# Reading a minibinder's interface with inosine triphosphate pyrophosphatase

A phenylalanine projects from a loop of the target, inosine triphosphate pyrophosphatase from Ecdysozoa, and rests against the sheet of an 84-residue minibinder. Nearby, the binder's first strand pairs with a target strand, while its first helix lies across the target's sheet and a neighboring helix.

Target sequence: MCCYPLATIHHSQINDPFLYEMDVHFVNNIVLQVLVKYIDLPEYQGQPEDVARRKCVTAAEIVQPVIVEDTCLCFNALGGLPGPYVKWFLKAVGPEGLYKMLNAWEDKSAYALCTYAYKDESSNQVHLIQGKVAGTIVKPRGTSNFGWDACFQPDGHELTYAEMSSEEKRTISHRAQALQKLSEFLRLLYPPD

Starting binder: MTKEEKREFLQDMAFMFYRLVDDPVDKRIARKLIRFMDRGIRDVVFQRNREGRYRLAYRRDDEDDDEPPHVGIYTAEELERFLD

This is the structural model for those sequences.
């Protein structure tokens, strides 16, 4: 069972211990809030969208509004696998092993996929927001303790994710794309006063 | 989740806040908050009210969940100084 983060980003009734001594007037006038809570969820099976949606539904039983996230690394030669299961593969074989999984295929193309799922109390609808970056699986390069960043080279770049500075990665990554779309979605849903 | 994964997610949420706000002061605070989290910070709660006041609560990586979090309420100017 994996621990997954969840967050609420808009005004809600707050029972967070961080707010224990807070002035009630201050709490009631909040226009923007970010609260991150880590919960253990089952490992769901399915397509990336199915996994993210199921996470969101389960998380929404605990708190709404809620955002959950699921990150996939998908090899085109393997039909999109390891996909949402990449963390298990990475733990078992590392980034070098991920690279070697494609030894029998000429097609080394892949994509990194970040899926946010949003739900609130206004409906039963789960909203999915995705960012996707195409790239190539290469022999690992760059600083990496864990993670597949060292074997993923995004299209149009000479560096792997692990060779990039945090600022550069935050500009072009699949996560950056997803965050921009999520922000646009939330701005429409919660316009400024 | 590892400490690094938690920090990355918190920084992603702070960057989302950066994109949601239009006020140049709020944007500057968001960027400073992202950098603040690199200083061994976890479990961040960040709030802004209609009066332009900010509440920041957090724990350091080496603190137990049983310890009370660090909490402050700031004007924008005070928060910028704190995050520097």
């Amino acid at each position: 069972m994996c621990c997954y983060p969840l967050a609420t980003i808009h005004h809600s009734q707050i029972n967070d211990p961080f707010l224990y001594e807070m002035d009630v007037h201050f709490v009631n006038n909040i226009v923007l809030q970010v609260l991150v809570k880590y919960i253990d969820l089952p490992e769901y099976q399915g397509q990336p969208e199915d996994v993210a949606r199921r996470k969101c539904v389960t998380a929404a039983e605990i708190v709404q509004p809620v955002i959950v996230e699921d990150t996939c690394l998908c090899f085109n030669a393997l039909g999109g696998l390891p996909g949402p299961y990449v963390k298990w593969f990475l733990k078992a074989v590392g980034p070098e092993g991920l690279y070697k999984m494609l030894n029998a295929w000429e097609d080394k193309s892949a994509y990194a996929l970040c899926t946010y799922a949003y739900k609130d109390e206004s409906s039963n609808q789960v909203h999915l927001i995705q960012g996707k970056v195409a790239g190539t699986i290469v022999k690992p390069r760059g600083t990496s303790n864990f993670g597949w960043d060292a074997c993923f080279q995004p299209d149009g770049h000479e560096l792997t994710y692990a060779e990039m500075s945090s600022e550069e990665k935050r500009t072009i990554s699949h996560r950056a794309q997803a965050l921009q779309k999520l922000s646009e979605f939330l701005r429409l849903l919660y316009p400024p006063d | 989740m590892t400490k690094e994964e938690k920090r990355e997610f918190l920084q992603d949420m702070a960057f989302m806040f950066y994109r949601l706000v239009d006020d140049p002061v709020d944007k500057r605070i968001a960027r400073k908050l992202i950098r603040f989290m690199d200083r061994g910070i976890r479990d961040v709660v960040f709030q802004r009210n209609r009066e332009g006041r900010y509440r920041l609560a957090y724990r350091r990586d080496d603190e137990d969940d049983d310890e009370p979090p660090h909490v402050g309420i700031y004007t924008a100017e005070e928060l910028e100084r704190f995050l520097d």

All structures and binding changes here are computed by a model rather than measured. Each candidate is compared with its parent, the best design so far, and mutations are always in the binder.

## Lys6 to Phe

Problem: True or false: relative to the parent, Lys6 to Phe would favor binding.

Solution: False; predicted binding is about the same. In the first helix, Lys6 touches target Tyr38 and makes a backbone hydrogen bond with it. Phenylalanine loses that bond but spreads across target Val36, Lys37 and Tyr38, apparently an even trade. Lys6 stays.

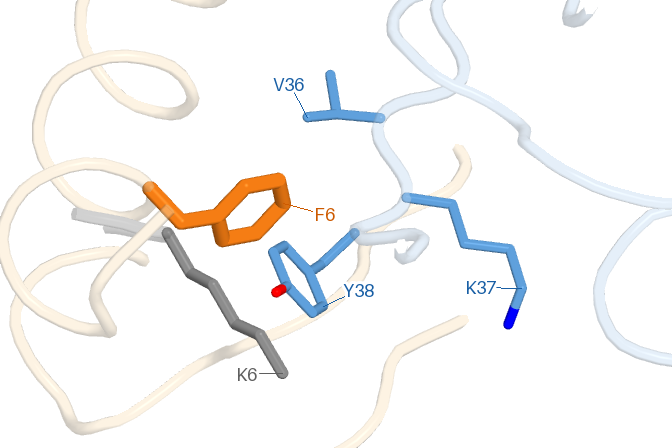
Lys6 to Phe, with the old side chain gray, the new one orange, and target Val36, Lys37 and Tyr38 blue. Each close-up shows one of several predicted models, with close polar atoms joined by dashes; the text goes by what most predictions agree on, which may be fewer bonds.

## Met16 to Leu

Problem: In which direction does Met16 to Leu push binding?

Solution: Upward, the model predicts. From the first helix, methionine reaches target Ile9, Ile67, Leu182 and Leu186. Leucine settles against the target helix at Leu182, Ser183 and Leu186, where a shorter, less flexible hydrophobic side chain may fit more readily. This candidate becomes the parent.

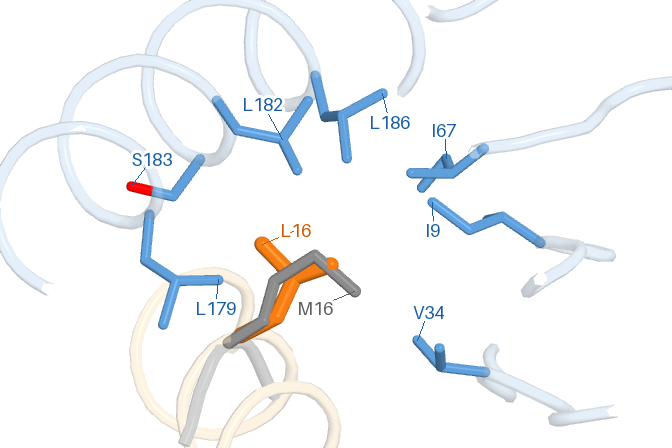
Met16 to Leu among target Ile9, Ile67, Leu182, Ser183 and Leu186.

## Phe17 to Val

Problem: Does Phe17 to Val make the association less stable?

Solution: No, computed stability is about the same. This helix position exchanges target Leu32 for Val34, while binder Phe46 picks up Leu32 and binder Val44 gains a backbone hydrogen bond with target Val36. These adjustments may offset the missing ring. The parent is unchanged.

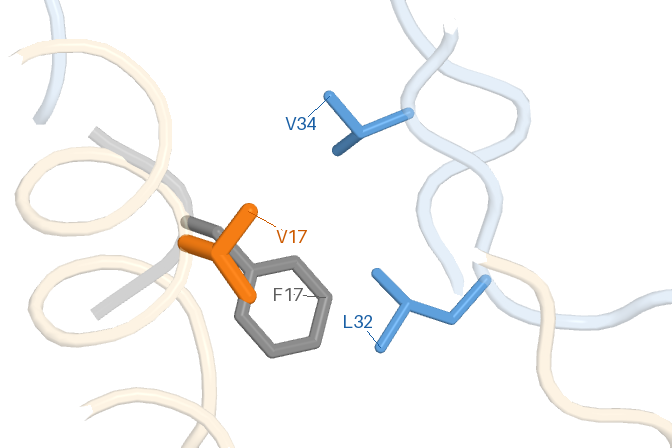
Phe17 to Val beside target Leu32 and Val34.

## Leu16 to Met and Glu51 to Ser

Problem: Do Leu16 to Met and Glu51 to Ser make this binder stickier?

Solution: No, it is predicted to be less sticky, and both are dropped. Methionine regains target Ile67 but leaves Ser183. Binder position 51, in a loop, has no lasting target contact either way. The earlier comparison at position 16 suggests that losing leucine is the cost, though serine is not tested alone.

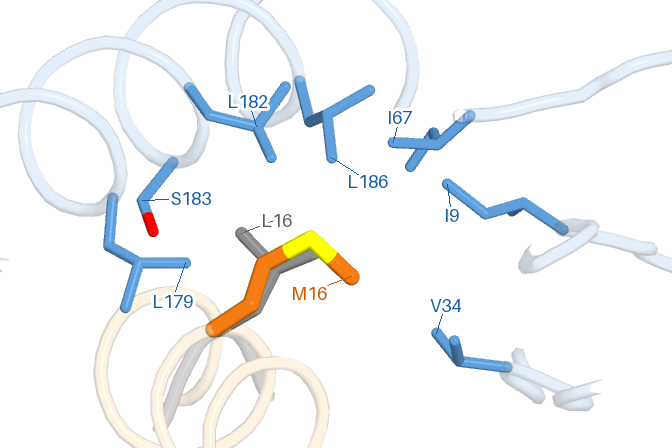
Leu16 to Met near target Ile67, Leu182, Ser183 and Leu186.

## Leu16 to Ile

Problem: Could Leu16 to Ile weaken the interaction?

Solution: Yes, it is expected to. Isoleucine keeps target Leu182 and Ser183 but exchanges Leu186 for Leu179. It branches closer to the backbone, which may suit both the binder helix and this pocket less well. Leu16 stays.

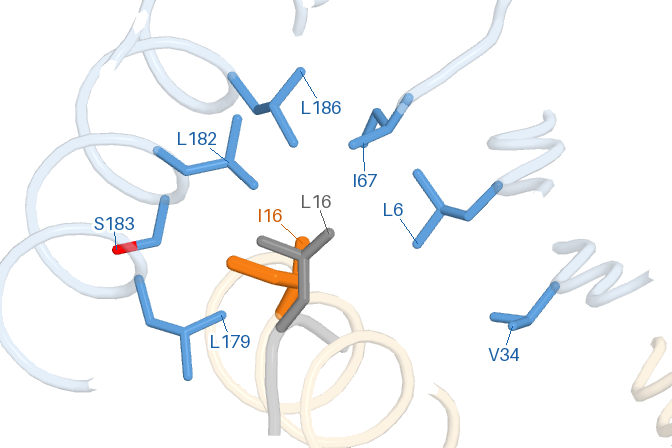
Leu16 to Ile against target Leu179, Leu182, Ser183 and Leu186.

## Arg55 to Asn

Problem: Is Arg55 to Asn beneficial, detrimental or neutral?

Solution: Neutral, by prediction. On the binder's second strand, either side chain rests against target Met22 and Phe26, suggesting that this contact needs neither arginine's length nor its charge. The parent stands.

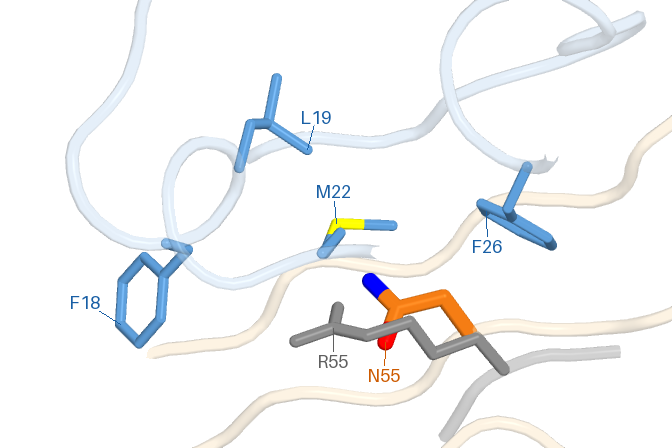
Arg55 to Asn beside target Met22 and Phe26.

## Phe46 to Arg

Problem: True or false: Phe46 to Arg would favor binding.

Solution: False; predicted binding is far worse, and Phe46 stays. This first-strand residue only grazes target Gln33 and Val34 in the parent, so its contacts hardly explain the loss. The candidate cannot be placed reliably on the target. A charge might disrupt hydrophobic packing around the pairing strand, but that is conjecture.

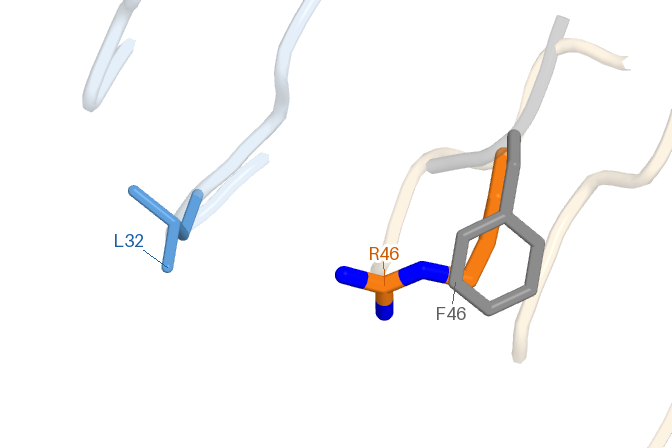
Phe46 to Arg near target Leu32, with the candidate laid onto the parent's pose.

## Met1 to Trp and Ala57 to Phe

Problem: Which way do Met1 to Trp and Ala57 to Phe push binding?

Solution: Downward, in the model. At the binder's tip, tryptophan keeps target Pro5 and Tyr38, adding Tyr4 and a hydrogen bond to the Cys3 backbone. On the second strand, phenylalanine loses alanine's contact with target Phe18. Either bulky replacement could be responsible, and neither is kept.

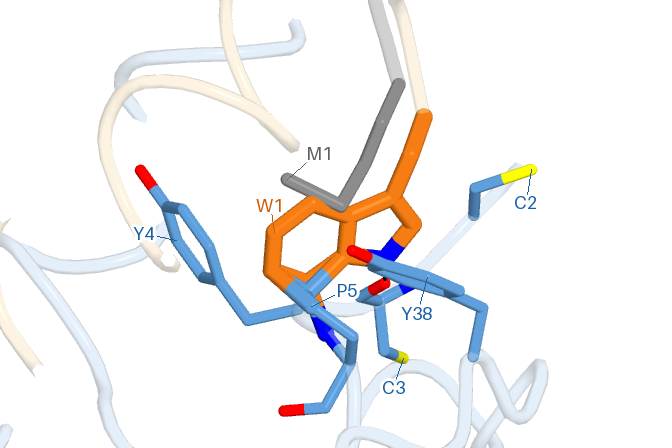
Met1 to Trp beside target Cys3, Tyr4, Pro5 and Tyr38.

## Arg55 to Lys

Problem: Does Arg55 to Lys destabilize the association?

Solution: No, modelled stability is similar. Lysine preserves the positive charge and the contact with target Phe26 but leaves Met22. The binder shifts, and its Glu8 gains a salt bridge with target Arg175, possibly compensating. Arg55 stays.

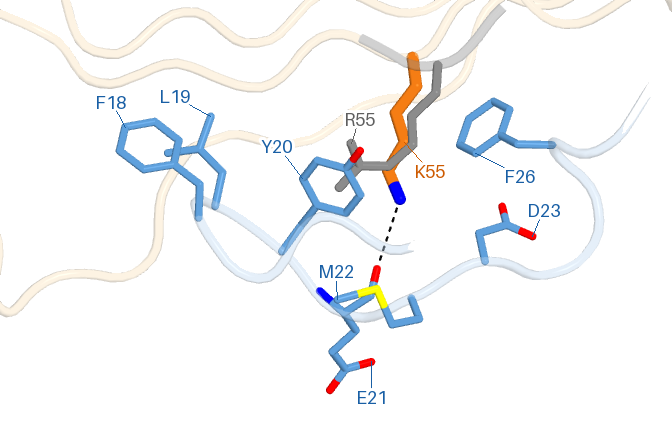
Arg55 to Lys near target Phe18, Met22 and Phe26.

## Leu20 to Gln

Problem: Does Leu20 to Gln make the binder stickier?

Solution: No, less sticky is the prediction. Near the end of the first helix, Leu20 lies against target Ser183 and Leu186 and makes a backbone hydrogen bond with Arg187. Glutamine still touches Leu186 but bonds to the Ser183 backbone instead. That bond may not repay the cost of taking an amide out of water. Leu20 stays.

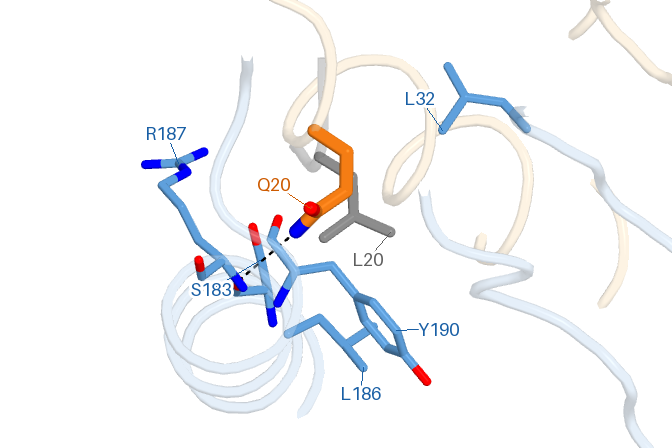
Leu20 to Gln against target Ser183, Leu186 and Arg187.

## Phe9 to Ile

Problem: Could Phe9 to Ile weaken the interaction?

Solution: Unlikely; predicted strength stays similar. From the first helix, phenylalanine covers target Pro5, Leu6, Ala7 and Val36, whereas isoleucine meets His11 and Val36. Continued hydrophobic contact, plus a salt bridge from binder Glu8 to target Arg175, may suffice. The parent is retained.

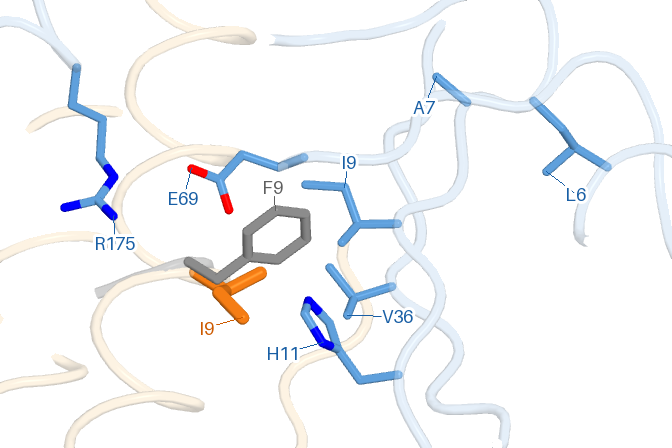
Phe9 to Ile among target Leu6, Ala7, His11 and Val36.

## Leu20 to Asn

Problem: Which label fits Leu20 to Asn: beneficial, detrimental or neutral?

Solution: Detrimental to computed binding. Asparagine hydrogen-bonds to target Ser183 but gives up leucine's packing and the backbone bond with target Arg187. Both amides now fall short, which suggests that this spot prefers a nonpolar side chain. Leu20 remains.

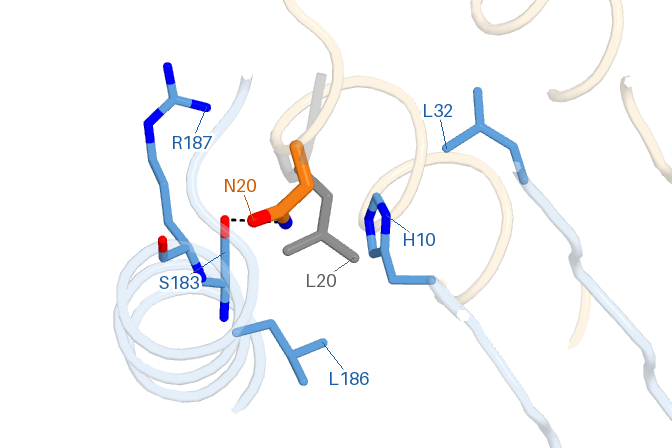
Leu20 to Asn near target Ser183, Leu186 and Arg187.

## Arg19 to Leu

Problem: True or false: Arg19 to Leu would favor binding.

Solution: True, according to the model. This first-helix position loses its hydrogen bond to target Gln180, yet still touches Gln180 and Ser183, keeps its backbone bond with Arg187, and adds Leu179 as the binder shifts. Leucine plausibly extends the hydrophobic face formed by binder Leu16 and Leu20. This candidate becomes the parent.

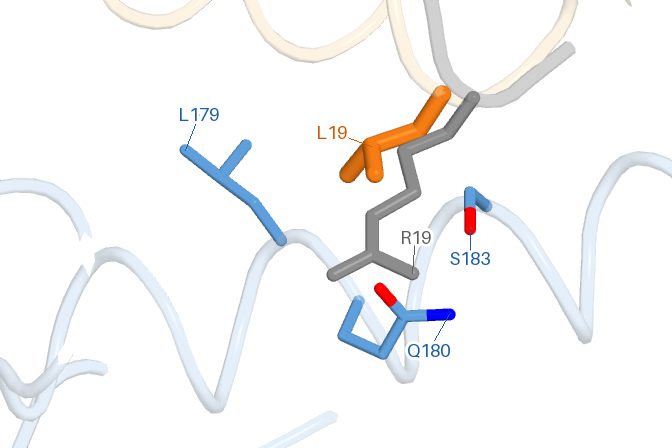
Arg19 to Leu against target Leu179, Gln180 and Ser183.

## Met13 to Leu and Arg55 to Asp

Problem: In which direction do Met13 to Leu and Arg55 to Asp push binding?

Solution: Nowhere; the prediction stays about level. Helix position 13 exchanges target Ala7, Val34 and Tyr116 for Val24, while binder position 55 has no persistent contact in this parent or the candidate. The binder moves, and its Lys6 and Leu10 lose packing. The contacts do not explain why this costs so little. Neither mutation is kept.

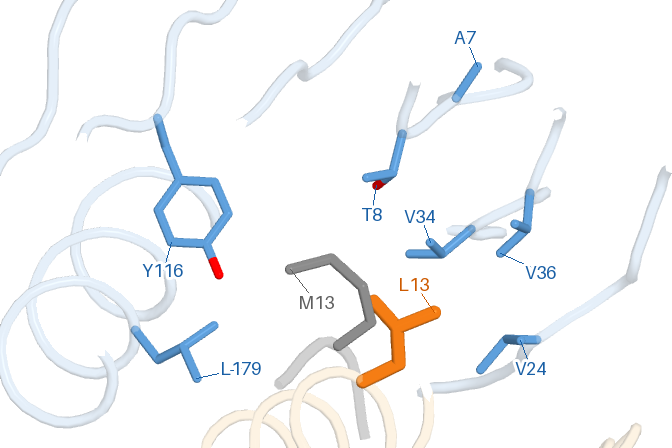
Met13 to Leu among target Ala7, Val24, Val34 and Tyr116.

## Phe17 to Val and Arg48 to Phe

Problem: Do Phe17 to Val and Arg48 to Phe make the association less stable?

Solution: No, it is predicted to become more stable, and both are carried forward. In the parent, Phe17 only brushes target Leu32, and first-strand Arg48 holds no consistent contact. After a shift in pose, Val17 meets target Leu32 and Val34, while Phe48 covers target Val31 and Leu32 and pairs with their backbone. Binder Val44 and Phe46 gain backbone bonds with target Val36 and Val34.

Hydrophobic side chains may help seat the binder along this nonpolar strand. Val17 alone is neutral on an earlier parent, but Phe48 is never tested alone, so the credit belongs to the pair.

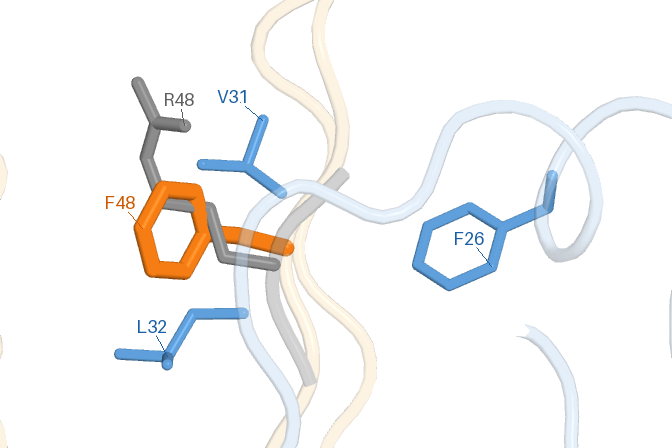
Arg48 to Phe beside target Phe26, Val31 and Leu32.

## Ala57 to Tyr

Problem: Does Ala57 to Tyr make the binder stickier?

Solution: No, it is expected to be about equally sticky. Ala57 has no regular target partner in this parent. Tyrosine reaches the target's Leu19, but that loop contact seems to add little. Ala57 stays.

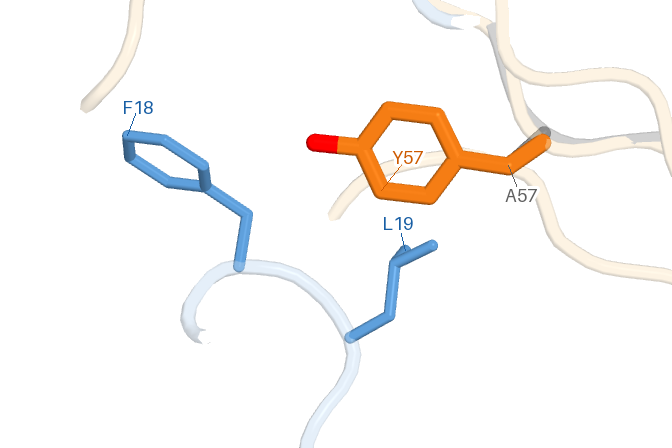
Ala57 to Tyr near target Phe18 and Leu19.

## Val45 to Pro

Problem: Could Val45 to Pro weaken the interaction?

Solution: Yes, weaker binding is predicted. In the first strand, valine touches target Phe18 and Leu35, while proline keeps only Phe18. Binder Arg42 also loses its backbone bond with target Tyr38. Proline restricts the backbone and lacks an amide hydrogen, so it probably distorts the pairing strand. Val45 stays.

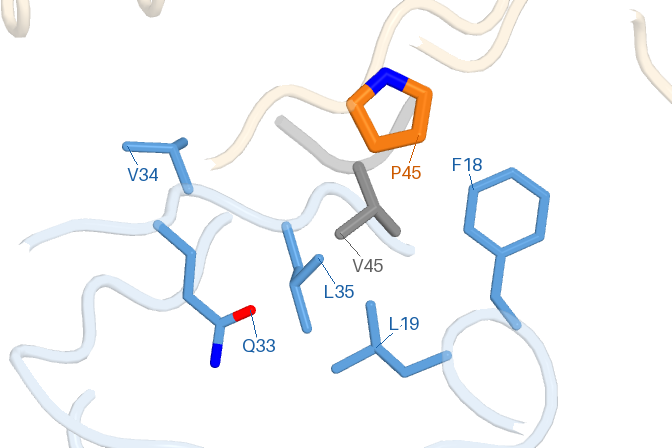
Val45 to Pro beside target Phe18, Val34 and Leu35.

## Leu16 to Phe

Problem: Is Leu16 to Phe beneficial, detrimental or neutral?

Solution: Detrimental, the model predicts. Phenylalanine keeps leucine's contacts with target Ile9, Leu179, Leu182, Ser183 and Leu186 and adds Ile67. However, binder Glu8 loses its salt bridge with target Arg175, and binder Phe15 leaves target Leu179. The larger ring may unsettle the rest of the helix. Leu16 stays.

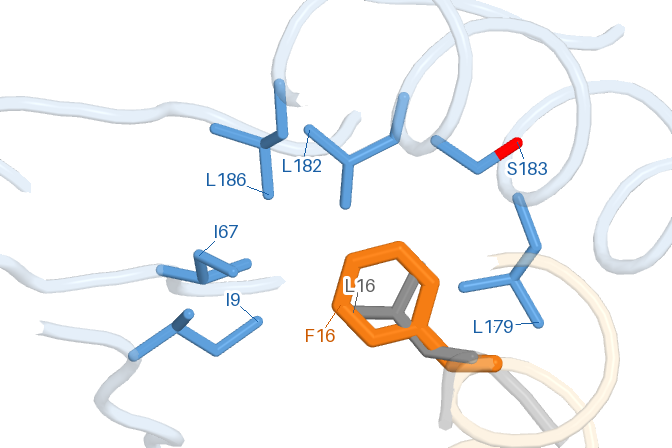
Leu16 to Phe among target Ile9, Ile67, Leu179, Leu182 and Leu186.

## What this target wants from a binder

The best design carries Met16 to Leu, Phe17 to Val, Arg19 to Leu and Arg48 to Phe. It is predicted to bind far better than the start, and its interface is modelled with confidence.

Final binder: MTKEEKREFLQDMAFLVYLLVDDPVDKRIARKLIRFMDRGIRDVVFQFNREGRYRLAYRRDDEDDDEPPHVGIYTAEELERFLD

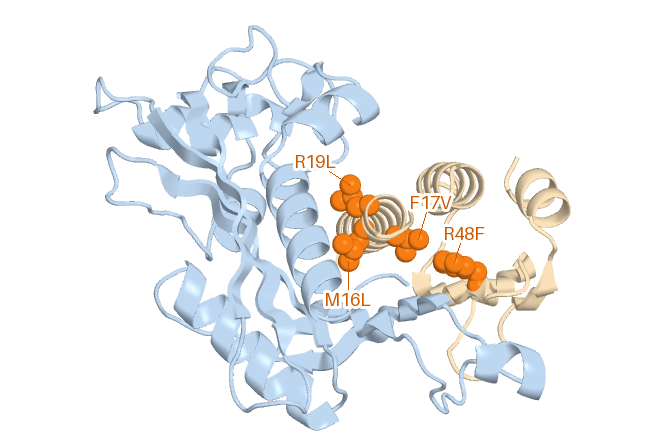
The final complex, with the target pale blue, the binder pale orange, and side chains that differ from the start as orange spheres.

The predictions favor a binder helix that presents leucines at positions 16, 19 and 20 to the target helix around Leu179, Ser183 and Leu186. Shape appears to matter at position 16, where leucine outranks methionine, isoleucine and phenylalanine. Salt bridges flank this patch, from binder Glu8 and Asp12 to target Arg175 and from binder Asp22 to target Arg187, though no candidate mutates them.

They also favor a binder strand that pairs with the target backbone from Val31 to Val36 and carries hydrophobic Val45, Phe46 and Phe48, the last together with Val17 on the helix. Binder positions 6, 9, 13 and 55 tolerate the replacements tried, and reaching toward the target's Phe18 loop with tyrosine at 57 brings no computed gain.

The predictions argue against polar amides at binder position 20, proline at 45, tryptophan at 1 combined with phenylalanine at 57, and above all arginine at 46.